# Mutating a minibinder against a CYTH domain protein

An isoleucine on one of the target's strands lies at the heart of this site, touched by two helices of a 67-residue minibinder. The target is a CYTH domain-containing protein from the Terrabacteria group. All structures and binding outcomes here are computed, not measured.

Target sequence: MKEFERKQIVTKEKYIELHDNLKNFNSKQVLQINYYYDNDELYLYNNNQTLRVRQIEDKLKLEYKYNKSDFNNLRICDEFTTYLISLPNVLKNPIKIEDMNTYKNIGVLITERTNYKLNDFIVSLDKNLYLGIIDYEIEIESNNLFDEHNIHDIINELGLSFKQQSVSKYIRFINQLKIQDKFYDI

Starting binder: DRARRILLQYFRAFARYKEDSDPDDPRDRYTMRQLLRVLRFHFRRYLGLDLTDDEVLEAFRRFLRRR

Here is the predicted structure of the unmutated complex.
């Protein structure tokens, strides 16, 4: 299924403001535990790919994303998912990727997500915790490009622009991991 | 090893959430309980230890003191 999304990192103050602005919409809070997989060379990171197991309660979902392009402030991704019975230590050729790499669990990112349902949109407010860092993020997802006028109105009402989309959670995780490994090696 | 590294990353995230949370907010208390349940799962999975909530919290406090 194709999704159209916009992502933006926000300050803690804006995150609080956004929750208040959205409080009258139906909402659902979920805790997501994201386990990231890559090889020692960070092949997936270097090739705009993300491989993770996302845990919500007792359910484990293996997810693969390939970021094809950003177009008109929208991110277009190929995405494959399947459910797992247990959290793997290693993944070998999990999604018929042409290489024969073995992918290992390299870390965890925790997301406290609140989903607000706005007609044909989902607005997600994320508090992300990884490697001692907290960041705050808003995502707007829709299934239909023809709803762009309605999205634009909501974006304006929330005081957002999405002029520059945030990089993926996985890229932010890896960038922080590289910094901290460098400091601990000193 | 890798299991220890993942558990340490989880402890750091738990510590950071606790610092950012409001203990009087019911939503934050709920998230703290869920994080604790996931910590117990990791202790069982990676260390073979079936800990109570209090034992997990004491392990977490010891982690904080060592840093």
């Amino acid at each position: 299924m194709k999704e159209f999304e916009r992502k933006q990192i926000v300050t803690k103050e804006k995150y609080i403001e956004l929750h208040d602005n959205l409080k009258n919409f139906n909402s659902k809070q979920v805790l997501q535990i994201n386990y990231y997989y890559d090889n020692d060379e960070l092949y997936l990171y270097n090739n705009n790919q993300t491989l993770r197991v996302r845990q919500i309660e007792d359910k484990l979902k293996l997810e693969y994303k390939y970021n094809k392009s950003d177009f008109n402030n929208l991110r277009i991704c190929d995405e494959f998912t399947t459910y797992l019975i247990s959290l793997p230590n290693v993944l070998k050729n999990p999604i018929k990727i042409e290489d024969m790499n073995t992918y290992k669990n390299i870390g965890v990112l925790i997301t406290e997500r609140t989903n607000y349902k706005l007609n044909d949109f989902i607005v997600s407010l994320d508090k992300n915790l990884y490697l001692g860092i907290i960041d705050y993020e808003i995502e707007i997802e829709s299934n239909n490009l023809f709803d762009e006028h309605n999205i634009h109105d909501i974006i304006n009402e929330l005081g957002l622009s999405f002029k520059q989309q945030s990089v993926s959670k996985y890229i932010r995780f890896i960038n922080q991991l590289k910094i901290q490994d460098k400091f601990y090696d000193i | 090893d890798r299991a220890r590294r993942i558990l340490l990353q989880y402890f750091r995230a738990f510590a950071r959430y606790k610092e950012d949370s409001d203990p009087d907010d019911p939503r934050d208390r709920y998230t703290m309980r869920q994080l604790l349940r996931v910590l117990r799962f990791h202790f069982r999975r990676y260390l073979g230890l079936d800990l109570t909530d209090d034992e997990v919290l004491e392990a977490f406090r010891r982690f904080l003191r060592r840093r």

Mutations are always in the binder, and each mutant is built on and compared with the best design so far.

## Q9S/Q34Y/L35I/R45F

Q: Binder Q9 and R45 hydrogen-bond to the target backbone at V108 and L87. Binder Q34 grazes target L31, and binder L35 rests on target L31 and I110. What happens when all four change?

A: The mutant scores far below the start. It has no reliable modelled placement, and no single mutation can be blamed.

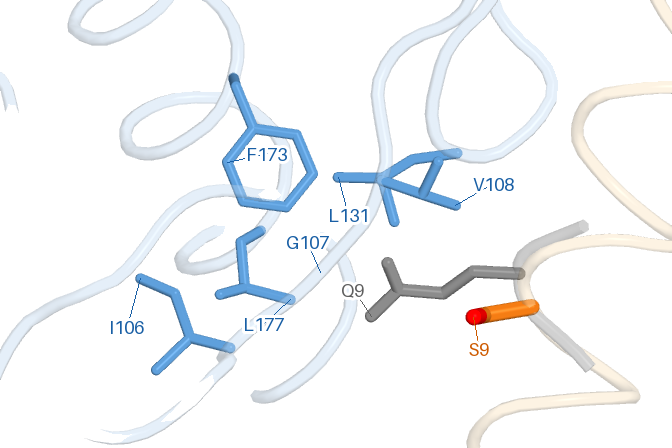
Q9S laid onto the earlier pose, with the old side chain gray, the new one orange, and target residues including V108 and L131 blue. The close-ups each come from a single predicted structure, whose polar contacts are dashed; a bond that most other predictions lack is treated as absent in the text.

## R2I

Q: In the first helix, R2 hydrogen-bonds to the backbone of target N105 and lies against target K104. How does isoleucine compare?

A: It scores far above the start and is carried forward. I2 nestles against target N89, K104 and N105, probably keeping useful packing while removing repulsion between positive charges.

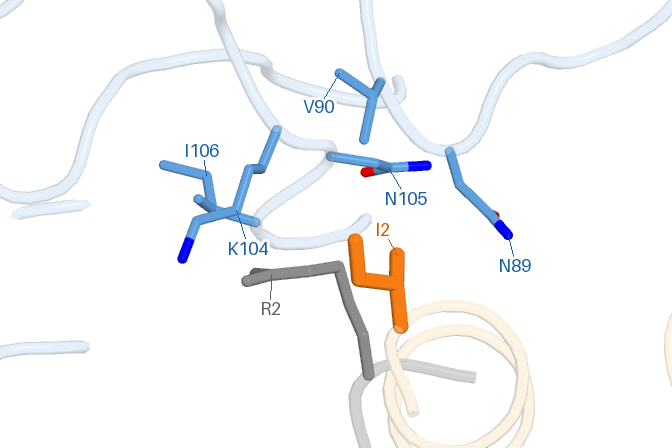
R2I beside target N89, K104 and N105.

## I2L/Y10F/A13M/R27H

Q: Binder I2 meets target K104, binder Y10 and A13 share target I110, and binder R27 leans on target Q29. How do these replacements fare together?

A: Binding is far less likely, by the model. No dependable pose emerges, so contacts cannot explain why.

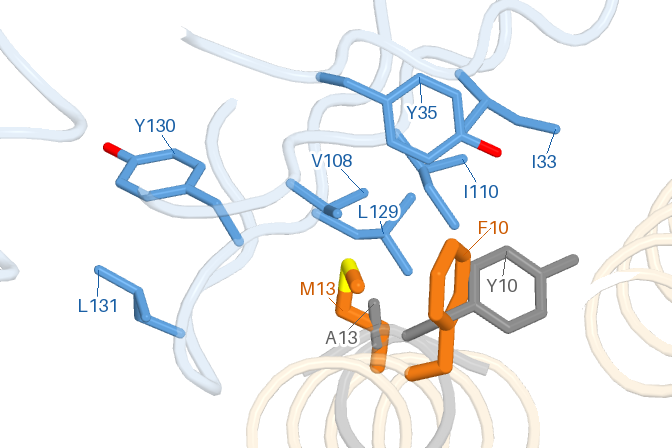
A13M and Y10F near target I33, I110 and L129.

## R12A

Q: R12, in the first helix, hydrogen-bonds to target Q180 and the backbone of target L131. What does trimming it do?

A: The mutant scores below the best design so far. A12 makes no lasting contact, suggesting that arginine's reach and hydrogen bonds help in this setting.

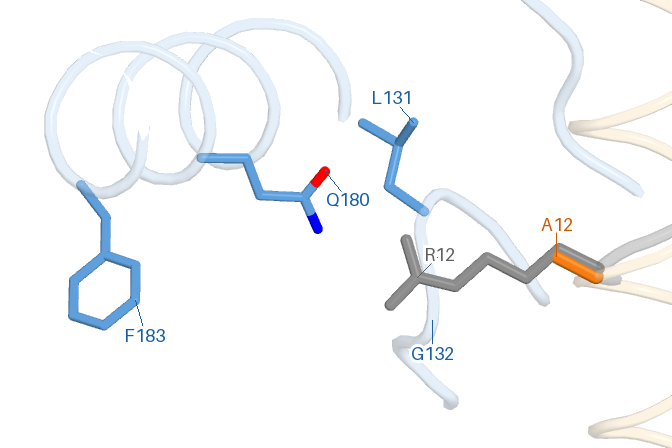
R12A beside target L131, G132 and Q180.

## R16A

Q: A turn further along, R16 lies across target L129 and I134. How does alanine do here?

A: By the model, this mutant is less likely to bind. A16 only brushes those residues, so arginine's long carbon stem probably supplies useful packing.

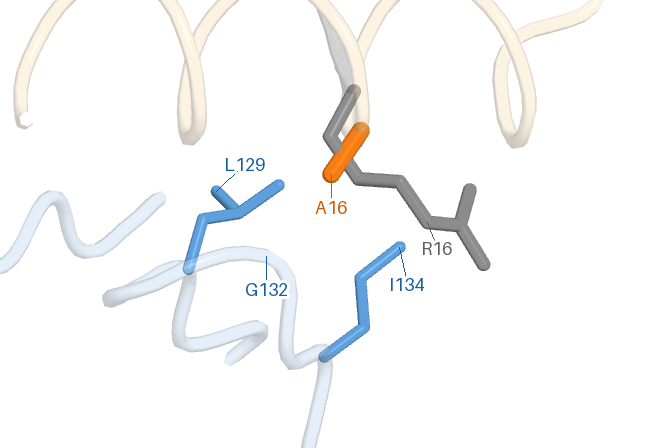
R16A beside target L129 and I134.

## I2M/A13V/L35R/F41V

Q: Binder I2 touches target N89, binder A13 and L35 flank target I110, and binder F41 covers target L87. What follows from changing them?

A: The mutant scores far below the best design so far, with no trustworthy pose. Placing charged R35 against a hydrophobic patch is a plausible cause, but it is not tested alone.

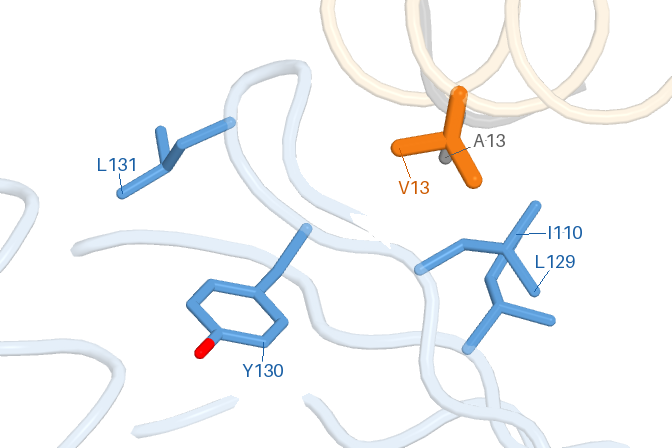
A13V near target I110 and L129.

## A13L

Q: The methyl group of A13, in the first helix, contacts target I110 and L129. What does a larger side chain do?

A: Leucine makes binding far less likely, by the model. It adds target V108 and Y130, but binder I6 loses target Y35 and binder Y10 loses target I33. Its shape may displace neighbors in this design.

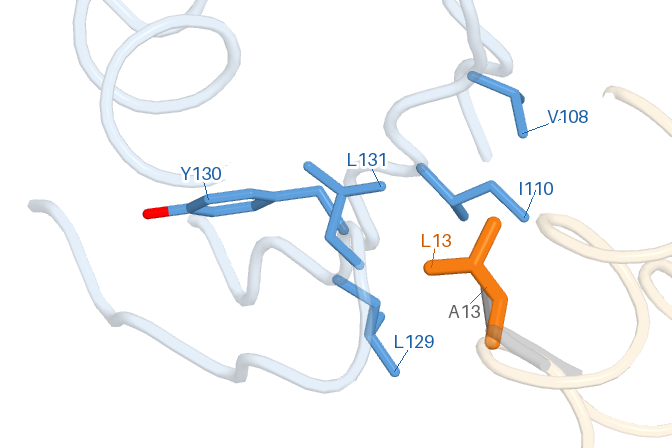
A13L among target V108, I110, L129 and Y130.

## I6L

Q: I6, in the first helix, sits against target Y35, N105 and G107. Does switching to its isomer matter?

A: Yes, the mutant scores far below the best design so far. L6 keeps target Y35 but trades target N105 and G107 for V108. Since hydrophobicity hardly changes, the branch point probably matters.

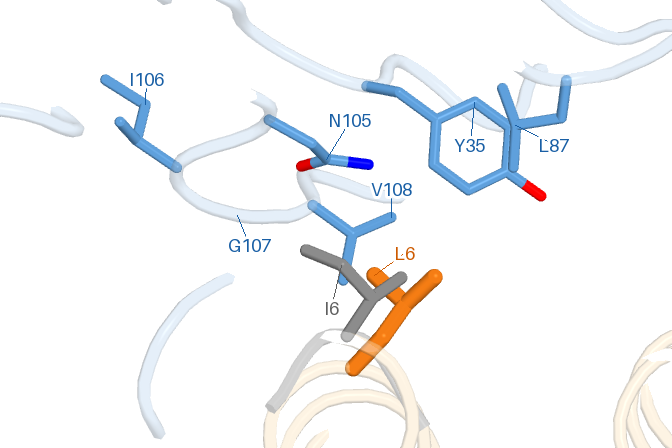
I6L among target Y35, N105, G107 and V108.

## R27I

Q: In the second helix, R27 meets target Q29 through packing and a backbone hydrogen bond. How does isoleucine fare?

A: It is far less likely to bind, by the model. I27 still touches target Q29, but neither it nor binder T31 hydrogen-bonds there. Losing those polar links may loosen this end of the interface.

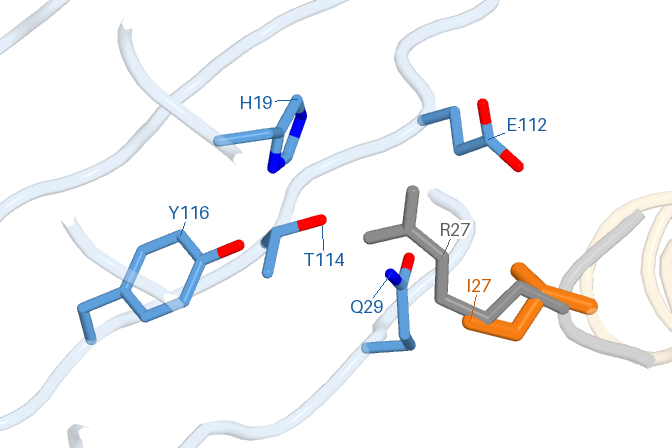
R27I near target Q29 and E112.

## R5N/R12S/L35Y/H42V

Q: Binder R5 and R12 hydrogen-bond to the target backbone at N105 and L131, and binder H42 to target Y35. Binder L35 covers target L31 and I110. What is the combined effect?

A: The result scores far below the best design so far. The binder's new Y35 keeps leucine's partners, but its N5, S12 and V42 make little or no contact. The missing hydrogen bonds may contribute.

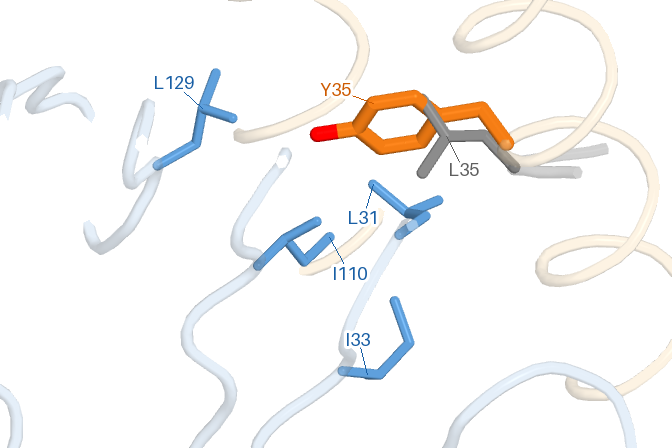
L35Y near target L31, I33 and I110.

## R4Y/R5Y/R12S/R16M

Q: Of these first-helix arginines, R4 has no regular partner, R5 and R12 bond to the target backbone, and R16 lies on target L129 and I134. What does replacing them do?

A: By the model, binding becomes far less likely. M16 rests on target G132, I133 and I134, but binder Y4 and S12 sit free and Y5 only skims the surface. The lost backbone bonds are again suspects.

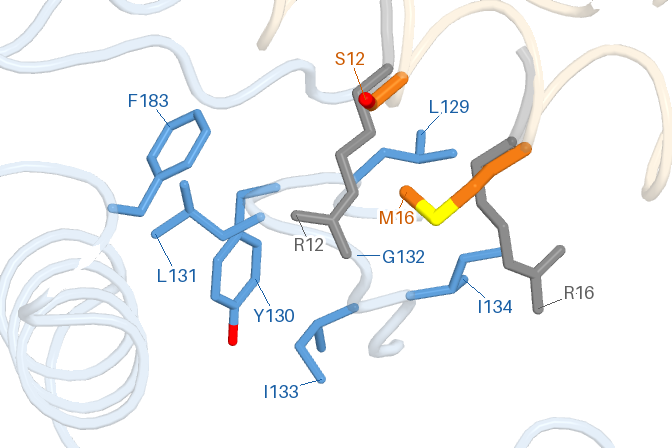
R16M and R12S near target L131, G132, I133 and I134.

## R5Q/R12V/R16W/R27Q

Q: These arginines contact target N105, L131, I134 and Q29, respectively. How does a neutral set compare?

A: It scores far below the best design so far. The binder cannot be placed with confidence, leaving the cause unresolved.

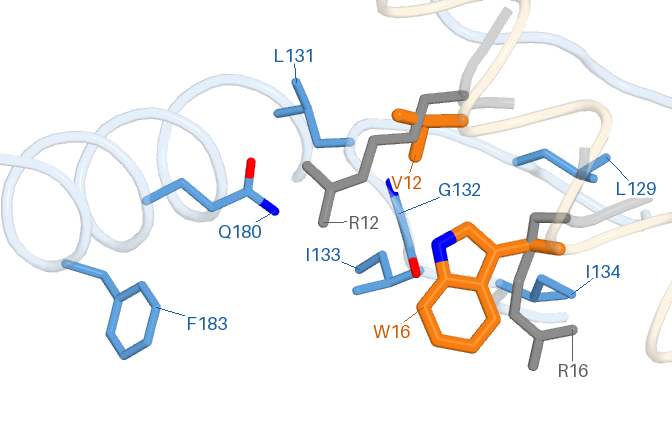
R16W and R12V near target L129, L131 and I134.

## L35F

Q: L35 reaches from the second helix to target L31 and I110. What happens with an aromatic ring?

A: Phenylalanine scores below leucine. It keeps both partners, but binder Q9 loses its bond to the backbone of target I106, and binder A13 leaves target L129. The extra bulk may shift the first helix.

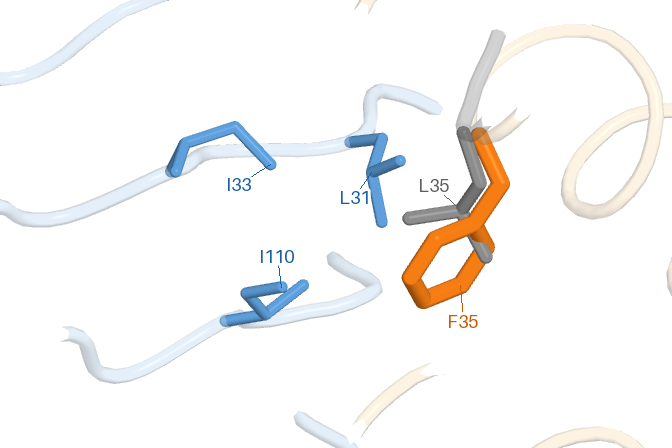
L35F beside target L31, I33 and I110.

## I2S

Q: I2 lies against target N89, K104 and N105. How does a small polar residue do?

A: The model finds it less likely to bind. S2 only grazes target N105, which suggests that isoleucine offers packing as well as neutrality.

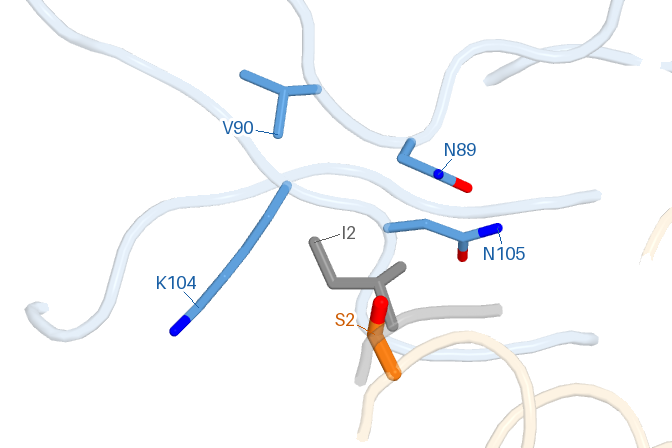
I2S beside target N89, K104 and N105.

## Y10L

Q: Y10, in the first helix, spans target I33, V108 and I110. What does leucine change?

A: The mutant scores above the best design so far and takes its place. L10 keeps target V108 and I110. An aliphatic side chain may suit this nonpolar patch better than a phenol, though the contacts, which only thin out, do not explain the gain.

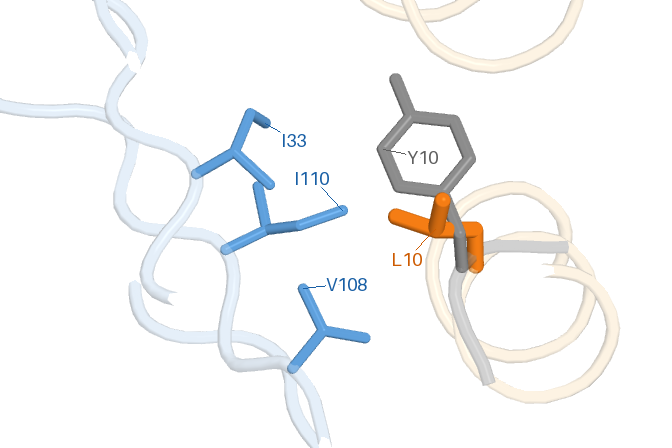
Y10L beside target I33, V108 and I110.

## R12A/A13I/R45K/Y46D

Q: Binder R12 bonds to target L131 and Q180, binder A13 touches target I110, and binder R45 bonds to target L87 and N89. Binder Y46 has no regular partner. How does this combination fare?

A: It is more likely to bind, by the model, and all four mutations are kept. I13 contacts target V108, I110, L129 and Y130. K45 keeps both partners, minus the backbone bond to target L87, while A12 and D46 make only glancing contact.

Fuller packing at position 13 may offset R12A, which hurts alone. Yet A13L reaches the same residues and fares poorly, so branching or the smaller binder neighbor L10 may matter. No single mutation can take the credit.

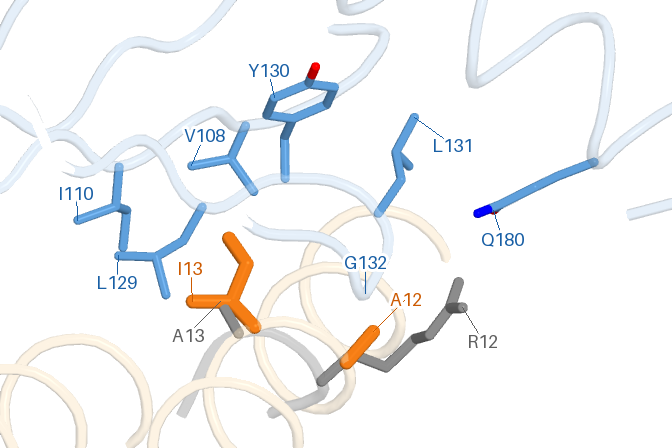
A13I and R12A near target V108, I110, L129, Y130 and G132.

## Q9L

Q: Q9, in the first helix, hydrogen-bonds to the target backbone at I106 and V108. What does a nonpolar replacement do?

A: The mutant scores about level with the best design so far, and Q9 stays. L9 rests on target V108, and that packing may make up for the lost bonds.

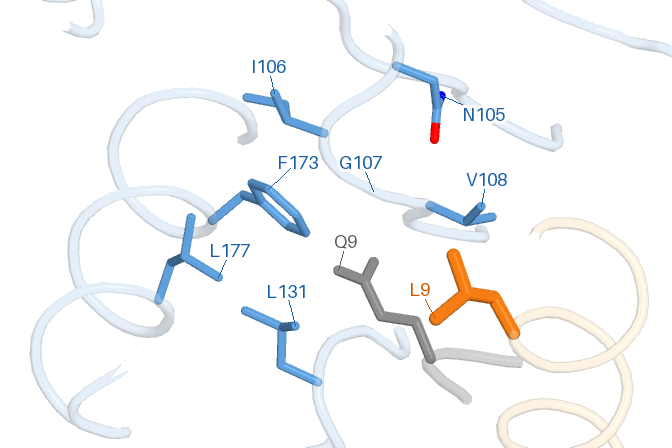
Q9L near target I106, G107, V108 and L131.

## The design with R2I/Y10L/R12A/A13I/R45K/Y46D

The best design overall scores far above the start, and its interface is predicted with confidence.

Final binder: DIARRILLQLFAIFARYKEDSDPDDPRDRYTMRQLLRVLRFHFRKDLGLDLTDDEVLEAFRRFLRRR

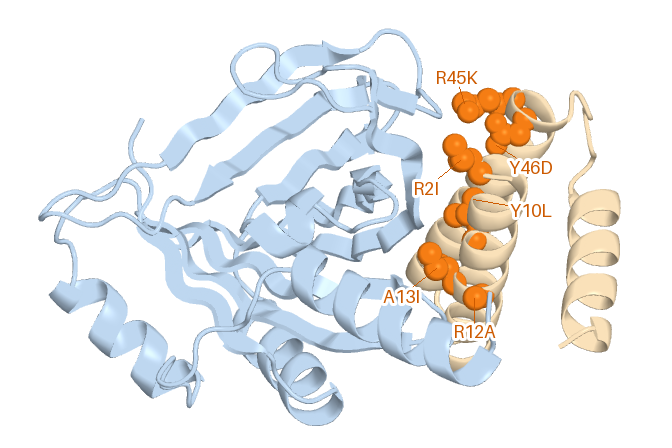
The final complex, with the target pale blue, the binder pale orange, and side chains that differ from the start as orange spheres.

## What this target wants

The predictions favor aliphatic side chains along the target's strands: binder I2 near target N89, binder I6 on target N105 and G107, and binder L10, I13 and L35 around target V108 and I110. Support for I13 comes only from a combination. They also favor arginine over alanine at position 16, beside target I134, and over isoleucine at position 27.

Polar contacts surround this core. Binder D20 pairs with target K12 and K127, binder Y17 and T31 bond to target E112, binder H42 to target Y35, and binder K45 to target N89, though none is tested alone. Position 9 accepts glutamine or leucine.

The predictions disfavor arginine or serine at position 2, phenylalanine at 35, and replacing several interface arginines at once. Shape appears to count as much as hydrophobicity: leucine helps at position 10 but scores poorly at 6 and, alongside binder Y10, at 13.